The target was a NifB/NifX family molybdenum-iron cluster-binding protein from Sedimentibacter, possibly a single domain of it: MKIALPAGEKNMNSDVYESYGRSPYIFMYNSVTKESEFLDNSAVLNQGAAGIRVSQVVADNGVKVLIAPRCGENAQKILNNAEVLIYQSVPGTLQHNINEYFSDNLKLLNDFHPGFHGK

The starting design was a 71-residue minibinder: MPFFSRFFSRGAVDDFSREDLRRWRRFAQRLLQDLKRQLKANRGDPEAAREIRSEIRVMKYRIRFVQRALQ

Folding the sequences together gives this model.
Amino acid sequence: MKIALPAGEKNMNSDVYESYGRSPYIFMYNSVTKESEFLDNSAVLNQGAAGIRVSQVVADNGVKVLIAPRCGENAQKILNNAEVLIYQSVPGTLQHNINEYFSDNLKLLNDFHPGFHGK
Amino acid sequence: MPFFSRFFSRGAVDDFSREDLRRWRRFAQRLLQDLKRQLKANRGDPEAAREIRSEIRVMKYRIRFVQRALQ
């Protein structure tokens, strides 16, 4: 299956980027083929609607899991429609977070994030 | 490279069934109405309104593109 993470650099040993919709790159990892790629998101960052734009790219690329520090409401609507699960990243690298996902150590955001309603 | 060129090119749209395109269109129309409500709620905040208008523009373009593919 394919996993996506926001990245600030074209390097899987770099940290997960702090902002999902505004990251310069989206790292994509296929757990079956072990292939990975970085999609360049930098050209659209000044056009507005960054979260909506990148979320449709993620969905159209057949991503099943997004790992990010947080995800905006309208971006989540697009990802939910595509049945993309969203997990909260932890401090650390893209590789570390992929490992944490497969170890079942990440919190699911789009089923376990009612705290945004109670804040 | 423009985001919309890759996603909504004829090749990319042809990879989706007509049922999937209709389902996506229905979702997108609901999101567009939600964005219009968000715009009304934020008319007193120029920066929020500007961002919401950008989101509306993107969704309108995508809906129009899918409509043409479904003809």

The site lay on the target's helical surface, from A50 to N61 and from N74 to N81, together with the loop residues G48 and A49. It offered small hydrophobic patches, notably I52 and I78, among polar and charged side chains. All structures and binding effects described here were inferred by computation, and none was observed experimentally.

The binder approached with two helices and an N-terminal loop. On helix 1, F27 and L31 covered the target's K77 and I78, with F27 also reaching N81. The binder's D34 formed a salt bridge with target K77, while its Q38 and W24 hydrogen-bonded to target N74 and Q56, respectively. On helix 2, E51 hydrogen-bonded to the backbone of target A49, and S54, E55 and R62 rested against target G48, A49/I52 and Q56, respectively. The loop laid F3, F4 and F7 along the target between R53 and D60. Each variant carried four binder mutations and was compared with its parent, the best design up to that point.

The variant with F3R, F4Y, L31I and S54H was a far poorer predicted binder. It docked differently, with I31 against the target's K64 and L85, away from the K77/I78 patch that L31 had covered. R3, Y4 and H54 found no lasting partners, although all the residues they replaced had touched the target. Histidine may have been too bulky beside target G48, but the shift could not be traced to any one mutation.

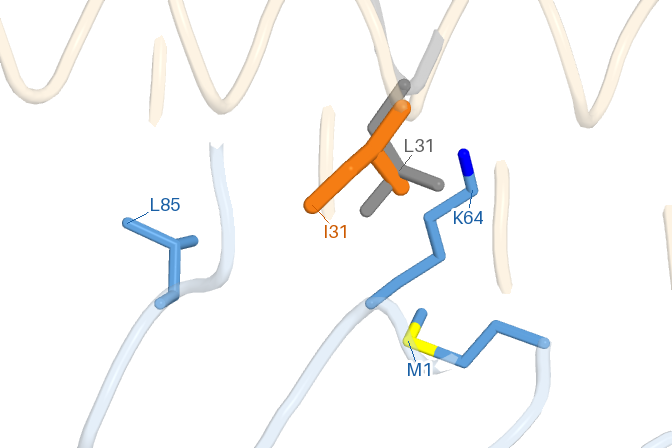
L31I near target M1, K64 and L85, with the old binder laid onto the new pose, the old side chain in gray, the new one in orange and target residues in blue. Dashes in these pictures mark polar contacts in a single prediction; a bond that most other predictions lack is treated as absent in the text.

Combining F7Y, W24E, F27D and L31N greatly reduced predicted binding, and no reliable bound structure emerged. F7 had lain against target D60, W24 against Q56, and F27 and L31 over K77 and I78. An aspartate near a target lysine might seem attractive, but the nonpolar part of that lysine and the neighboring isoleucine offer a surface for hydrophobic packing. Making the face of helix 1 so polar probably gave up that packing.

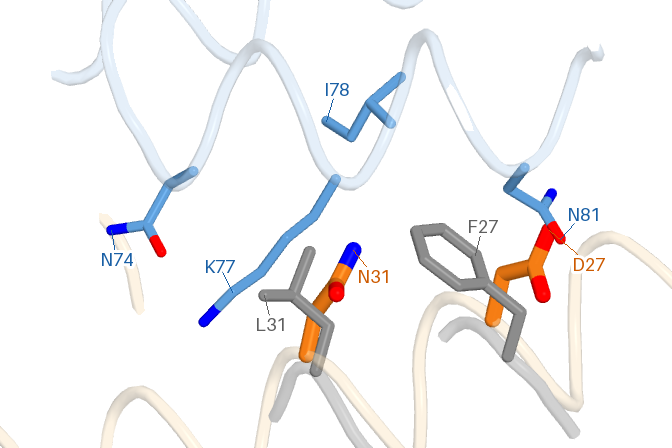
F27D and L31N beside target N74, K77, I78 and N81, with the variant laid onto the parent's pose.

F3S, F7R, E51D and R62N were together computed to be strongly unfavorable. The complex was too uncertain to show whether R7 could pair with target D60, where F7 had rested. Serine removed the ring that had covered target Q56 and V57. Aspartate, a carbon shorter than glutamate, may have fallen short of the target's A49 backbone, and asparagine lacked the reach that had brought R62 to target Q56.

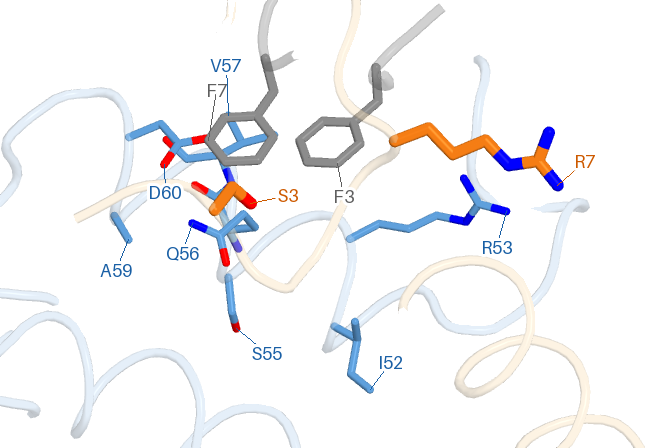
F3S and F7R near target R53, Q56, V57 and D60, with the variant superposed on the parent's pose.

With F3T, L35G, V58R and R62M, the design was predicted to bind much more weakly. It had no dependable placement on the target. L35 had only grazed target I52 and N74, and V58 had grazed A49, I52 and R53, but light contact does not make a position free to change. Glycine tends to destabilize a helix, and arginine at 58 would bring bulk and positive charge close to target R53. The side chains at 3 and 62, both of which had met target Q56, changed as well.

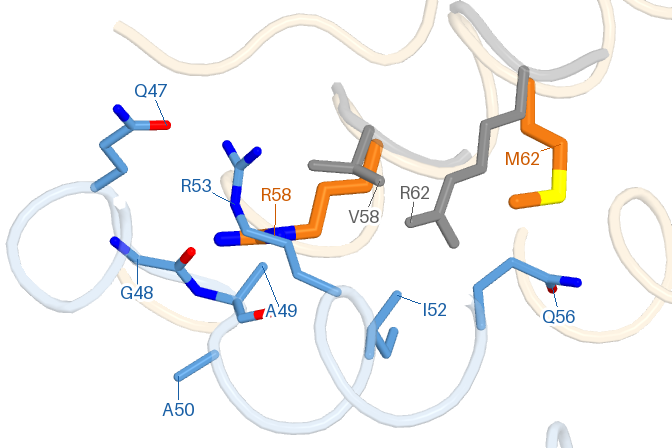
V58R and R62M near target A49, I52, R53 and Q56, with the variant laid onto the parent's pose.

For F7R, E51D, E55Q and R62N, predicted binding fell sharply, and the binding mode was unresolved. Glutamine is about the size of the glutamate that had rested on target A49 and I52, so E55Q was sterically mild. The other mutations had all appeared in the F3S variant. Their recurrence cast suspicion on that trio, showing that keeping F3 was not enough in this combination, but did not single out a member.

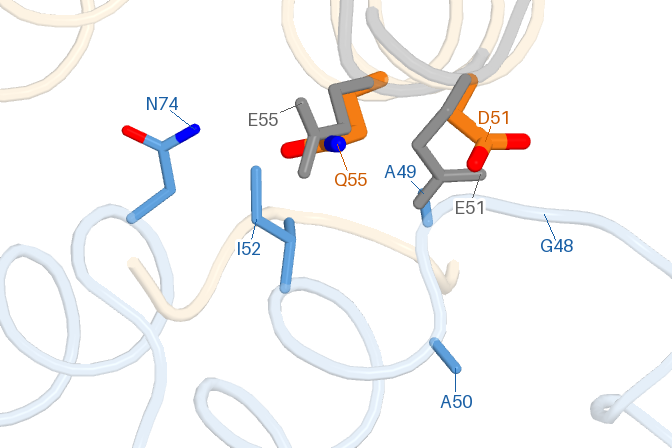
E55Q and E51D beside target G48, A49, I52 and N74, with the variant placed on the parent's pose.

F27E, E51Y, E55K and R62S made a much poorer predicted binder, with no credible docked arrangement. Glutamate replaced the ring that had spanned target K77, I78 and N81. On helix 2, the mutations removed the carboxylate that accepted a hydrogen bond from target A49, reversed the charge beside target I52, and cut back the side chain that reached Q56. Disturbing both helices at once probably left little to hold the binder in place.

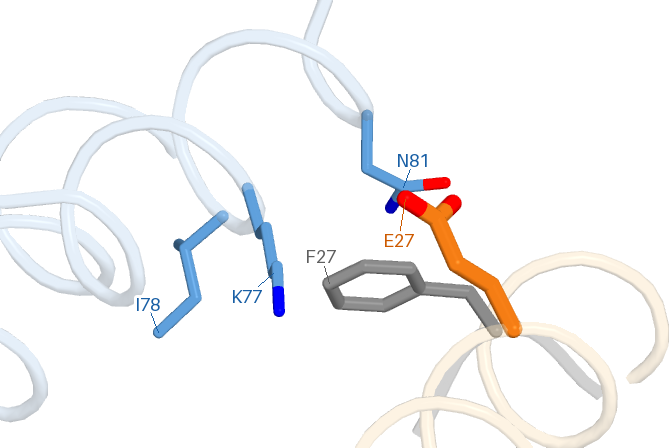
F27E against target K77, I78 and N81, with the variant laid onto the parent's pose.

The set F3H, F7N, F27E and V58W was computed to be highly unfavorable. No trustworthy complex was obtained. Phenylalanines that had touched target Q56/V57, D60 and K77/I78/N81 all gave way to polar residues. Tryptophan added hydrophobic surface elsewhere, but it may not have fitted the space valine occupied beside target A49, I52 and R53.

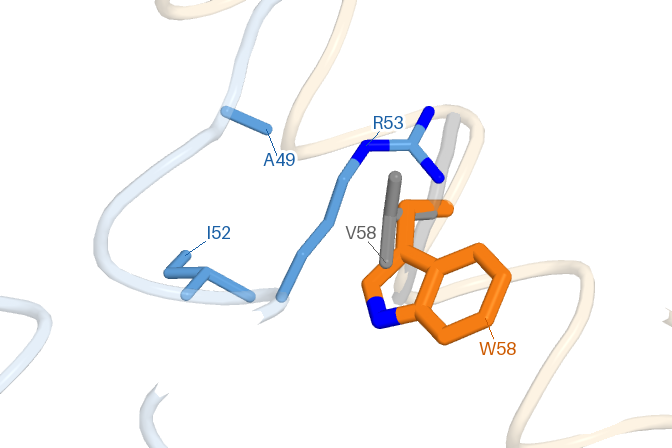
V58W near target A49, I52 and R53, with the variant superposed on the parent's pose.

The variant carrying F4L, F7I, F27M and E55A was predicted to bind far more weakly. Its position on the target was uncertain even though every new residue was nonpolar. It lacked the rings that had met target R53, D60 and the K77/I78 patch, and alanine offered less to target A49 and I52 than E55 had. Hydrophobicity alone seemed insufficient: flexible methionine, for example, may be a poor substitute for a flat, rigid ring.

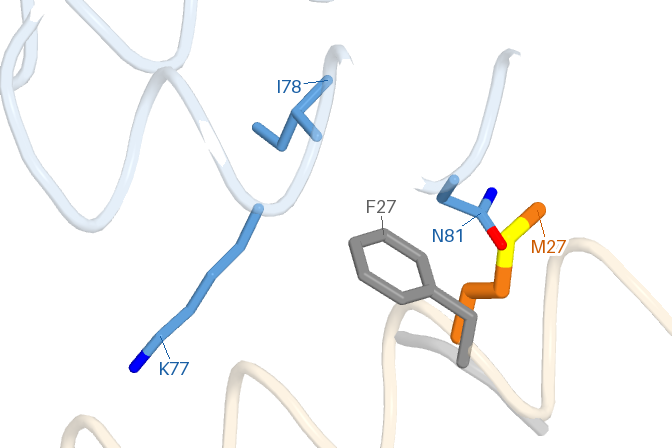
F27M beside target K77, I78 and N81, with the variant laid onto the parent's pose.

F3L, F4W, L35V and R57K reduced predicted binding by a wide margin, leaving no well-defined complex. F3 and F4 had covered target Q56, V57 and R53, whereas L35 had made only light contact and the binder's R57 no persistent contact. Valine is less suited to helices than leucine, and tryptophan needs more room than phenylalanine. Still, these were conservative mutations, and the contacts did not explain so large a loss.

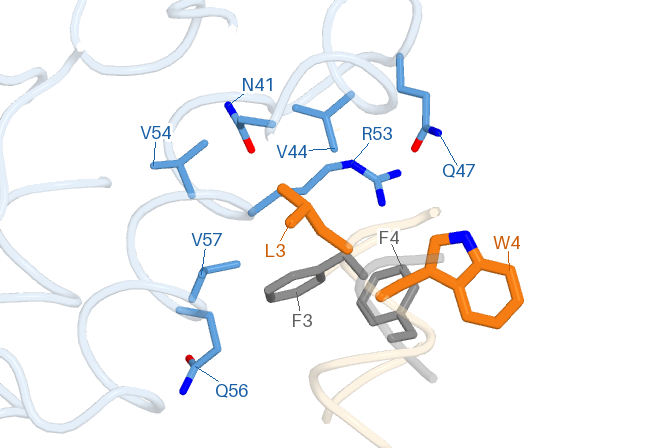
F3L and F4W near target R53, V54, Q56 and V57.

With F3T, L35I, S54A and V66I, predicted binding was essentially unchanged. T3 only brushed target A59 and D60, and W24 lost its hold on target Q56. Meanwhile, the binder's S5 gained a hydrogen bond to target D60, and both I35 and L31 settled against target N74. A54 kept the contact with target G48, and position 66 stayed off the interface. Gains and losses may have canceled, but neither the F3 ring nor the W24 hydrogen bond appeared indispensable. These mutations were not carried forward.

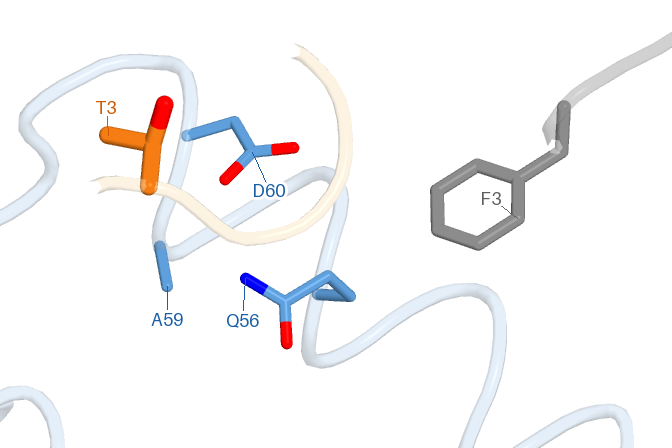
F3T near target Q56, A59 and D60, with the old binder laid onto the new pose.

The combination of F4K, S5M, F7H and D20F improved predicted binding. The binder shifted and its loop made different contacts. K4 formed a backbone hydrogen bond with target N61 in place of F4's contact with R53, and M5, where serine had been unengaged, lay against target L39, N41 and V57. H7 gave up the contact with target D60, and F20, like D20, had no stable partner.

Elsewhere, the binder's R62 now formed a salt bridge with target D60, and V58 sat more firmly on target A49. A charged partner plausibly suited D60 better than a phenyl ring had, and methionine suited the nonpolar L39 and V57, though no mutation could be credited alone. This variant became the parent.

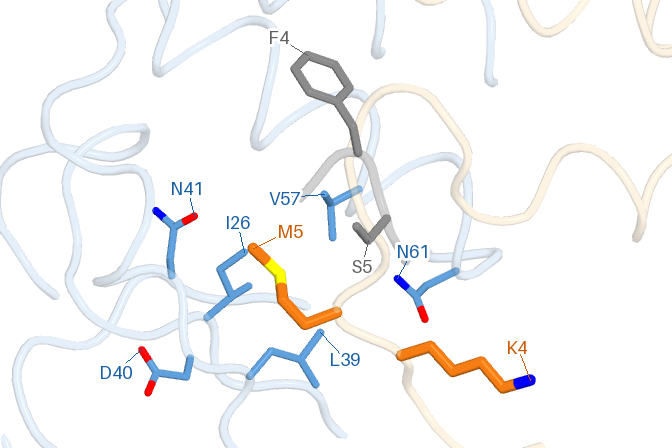
S5M and F4K near target L39, N41, V57 and N61, with the old binder laid onto the new pose.

Adding L35I, I52L, E55Q and M59I gave a better predicted binder. I35 pressed against target N74, which L35 had only skimmed, and the binder's L52 came lightly into contact with the same residue. Q55 preserved what E55 did in the parent, lying over target A49 and I52 and hydrogen-bonding to N74. I59 made less contact with target I52 than M59 had.

A closer fit around target N74 may have contributed, although L35I had made that contact earlier without a net gain. The result also showed that position 55 did not need a negative charge, making E55Q a less likely cause of the earlier loss in which it featured. All four mutations were kept in the new parent.

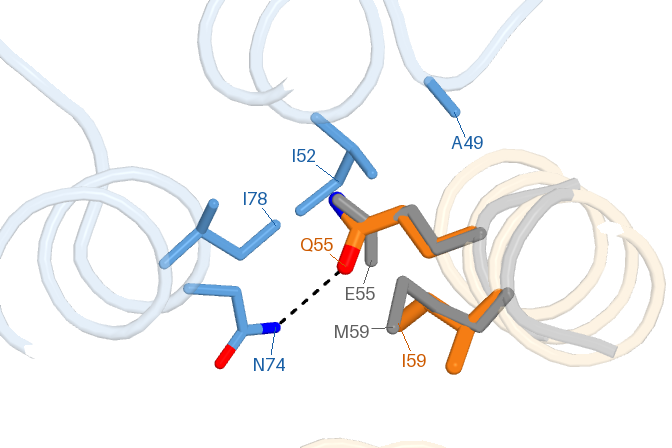
E55Q and M59I beside target A49, I52, N74 and I78.

K4R, F27L, L52V and Q55P together were computed to be very unfavorable, and the binder could not be placed reliably. K4 and L52 had been marginal contacts of target N61 and N74 in the parent. Proline, however, would be expected to distort helix 2, and it could not supply Q55's hydrogen bond to target N74. Leucine at 27 also offered less surface to target K77, I78 and N81.

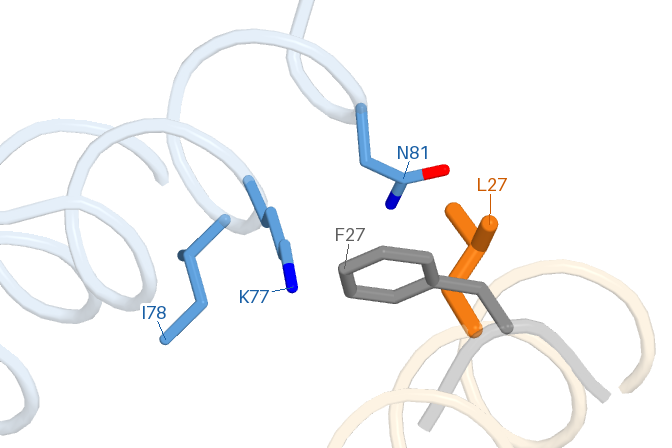
F27L against target K77, I78 and N81, with the variant laid onto the parent's pose.

The variant with W24Q, D34N, I35Q and Q55Y was predicted to bind much more weakly. It yielded no convincing complex. W24 had by then only a glancing contact with target N81, so the other mutations offered more direct explanations. Asparagine could not form D34's salt bridge with target K77, glutamine replaced the nonpolar I35 against target N74, and tyrosine may have crowded the A49/I52 surface where Q55 fitted.

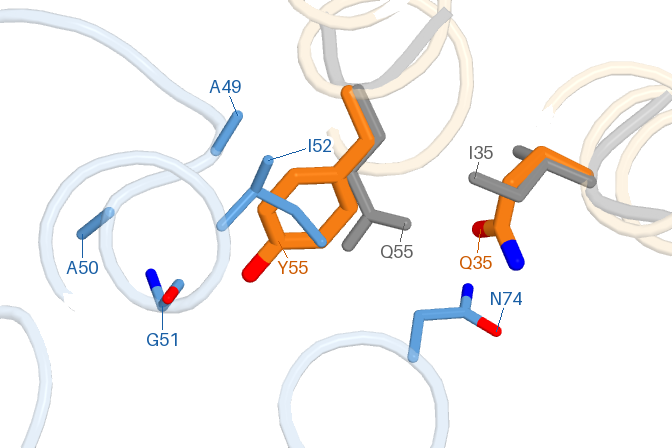
Q55Y and I35Q near target A49, I52 and N74, with the variant placed on the parent's pose.

After W24L, I35T, V58Q and R62Y, predicted binding was greatly reduced, with the docking left unresolved. Tyrosine could not replace the charge pairing of R62 with target D60. Threonine and glutamine put polar groups where I35 had met target N74 and V58 had met A49 and R53, while leucine trimmed the peripheral W24. The loss probably reflected some mixture of weaker packing and the missing salt bridge.

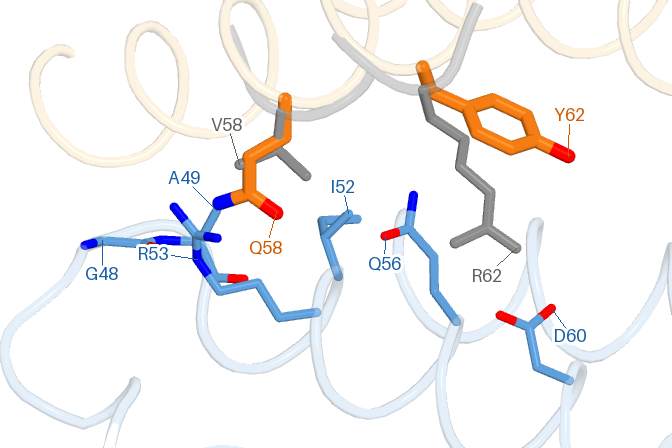
V58Q and R62Y near target A49, R53, Q56 and D60, with the variant laid onto the parent's pose.

R6H, D34Q, E51K and S54I produced a far poorer predicted binder that lacked a dependable bound structure. R6 had no regular partner on the target, but the other positions did. Glutamine removed the charge facing target K77, and lysine could not accept the hydrogen bond that E51 took from the target's A49 backbone. Isoleucine, like histidine before it, may have been too large beside target G48.

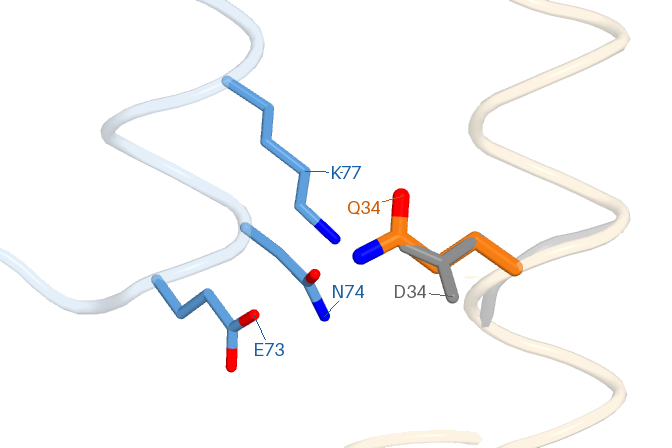
D34Q near target E73, N74 and K77, with the variant superposed on the parent's pose.

The mutations F27T, L31W, D34E and V58L were computed to be strongly unfavorable. Again the complex was poorly defined. Shrinking position 27 while enlarging 31 would have reshaped the surface fitted to target K77 and I78, and the extra bulk of tryptophan need not have filled the space vacated by phenylalanine. D34E kept the charge facing target K77 and V58L stayed nonpolar beside A49 and R53, but both lengthened their side chains, with individual effects unknown.

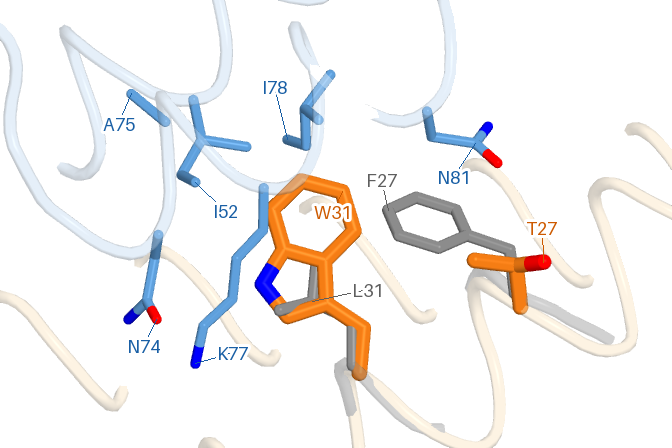
L31W and F27T beside target N74, K77, I78 and N81, with the variant laid onto the parent's pose.

The best design overall carried F4K, S5M, F7H, D20F, L35I, I52L, E55Q and M59I. It was a better predicted binder than the start, with a confidently modelled interface: MPFKMRHFSRGAVDDFSREFLRRWRRFAQRLLQDIKRQLKANRGDPEAARELRSQIRVIKYRIRFVQRALQ

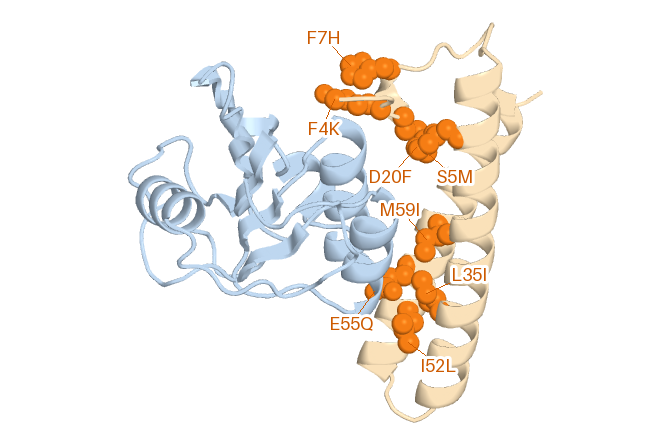
The final complex, with the target in pale blue, the binder in pale orange and side chains that differ from the start as orange spheres.

The predictions favored an interface carried by the two helices, though grouped mutations left each position's importance an inference. On helix 1, they favored aromatic F27 and aliphatic L31 over target K77 and I78, acidic D34 paired with K77, and nonpolar I35 and hydrogen-bonding Q38 at target N74. On helix 2, they favored E51 at the target's A49 backbone, serine or alanine at 54 against G48, and glutamine or glutamate at 55 across A49, I52 and N74. Compact, nonpolar V58 suited target A49 and R53, and long, basic R62 suited D60. The loop was more adaptable, and even M5 was not among the final design's main contacts. The binder's R57 ended up near target R53, an unresolved pairing of like charges.

The predictions argued against combinations that replaced F27 or L31, altered D34, E51 or R62, put bulk at 54 or 58, made 35 polar, or introduced glycine or proline into the contacting helices.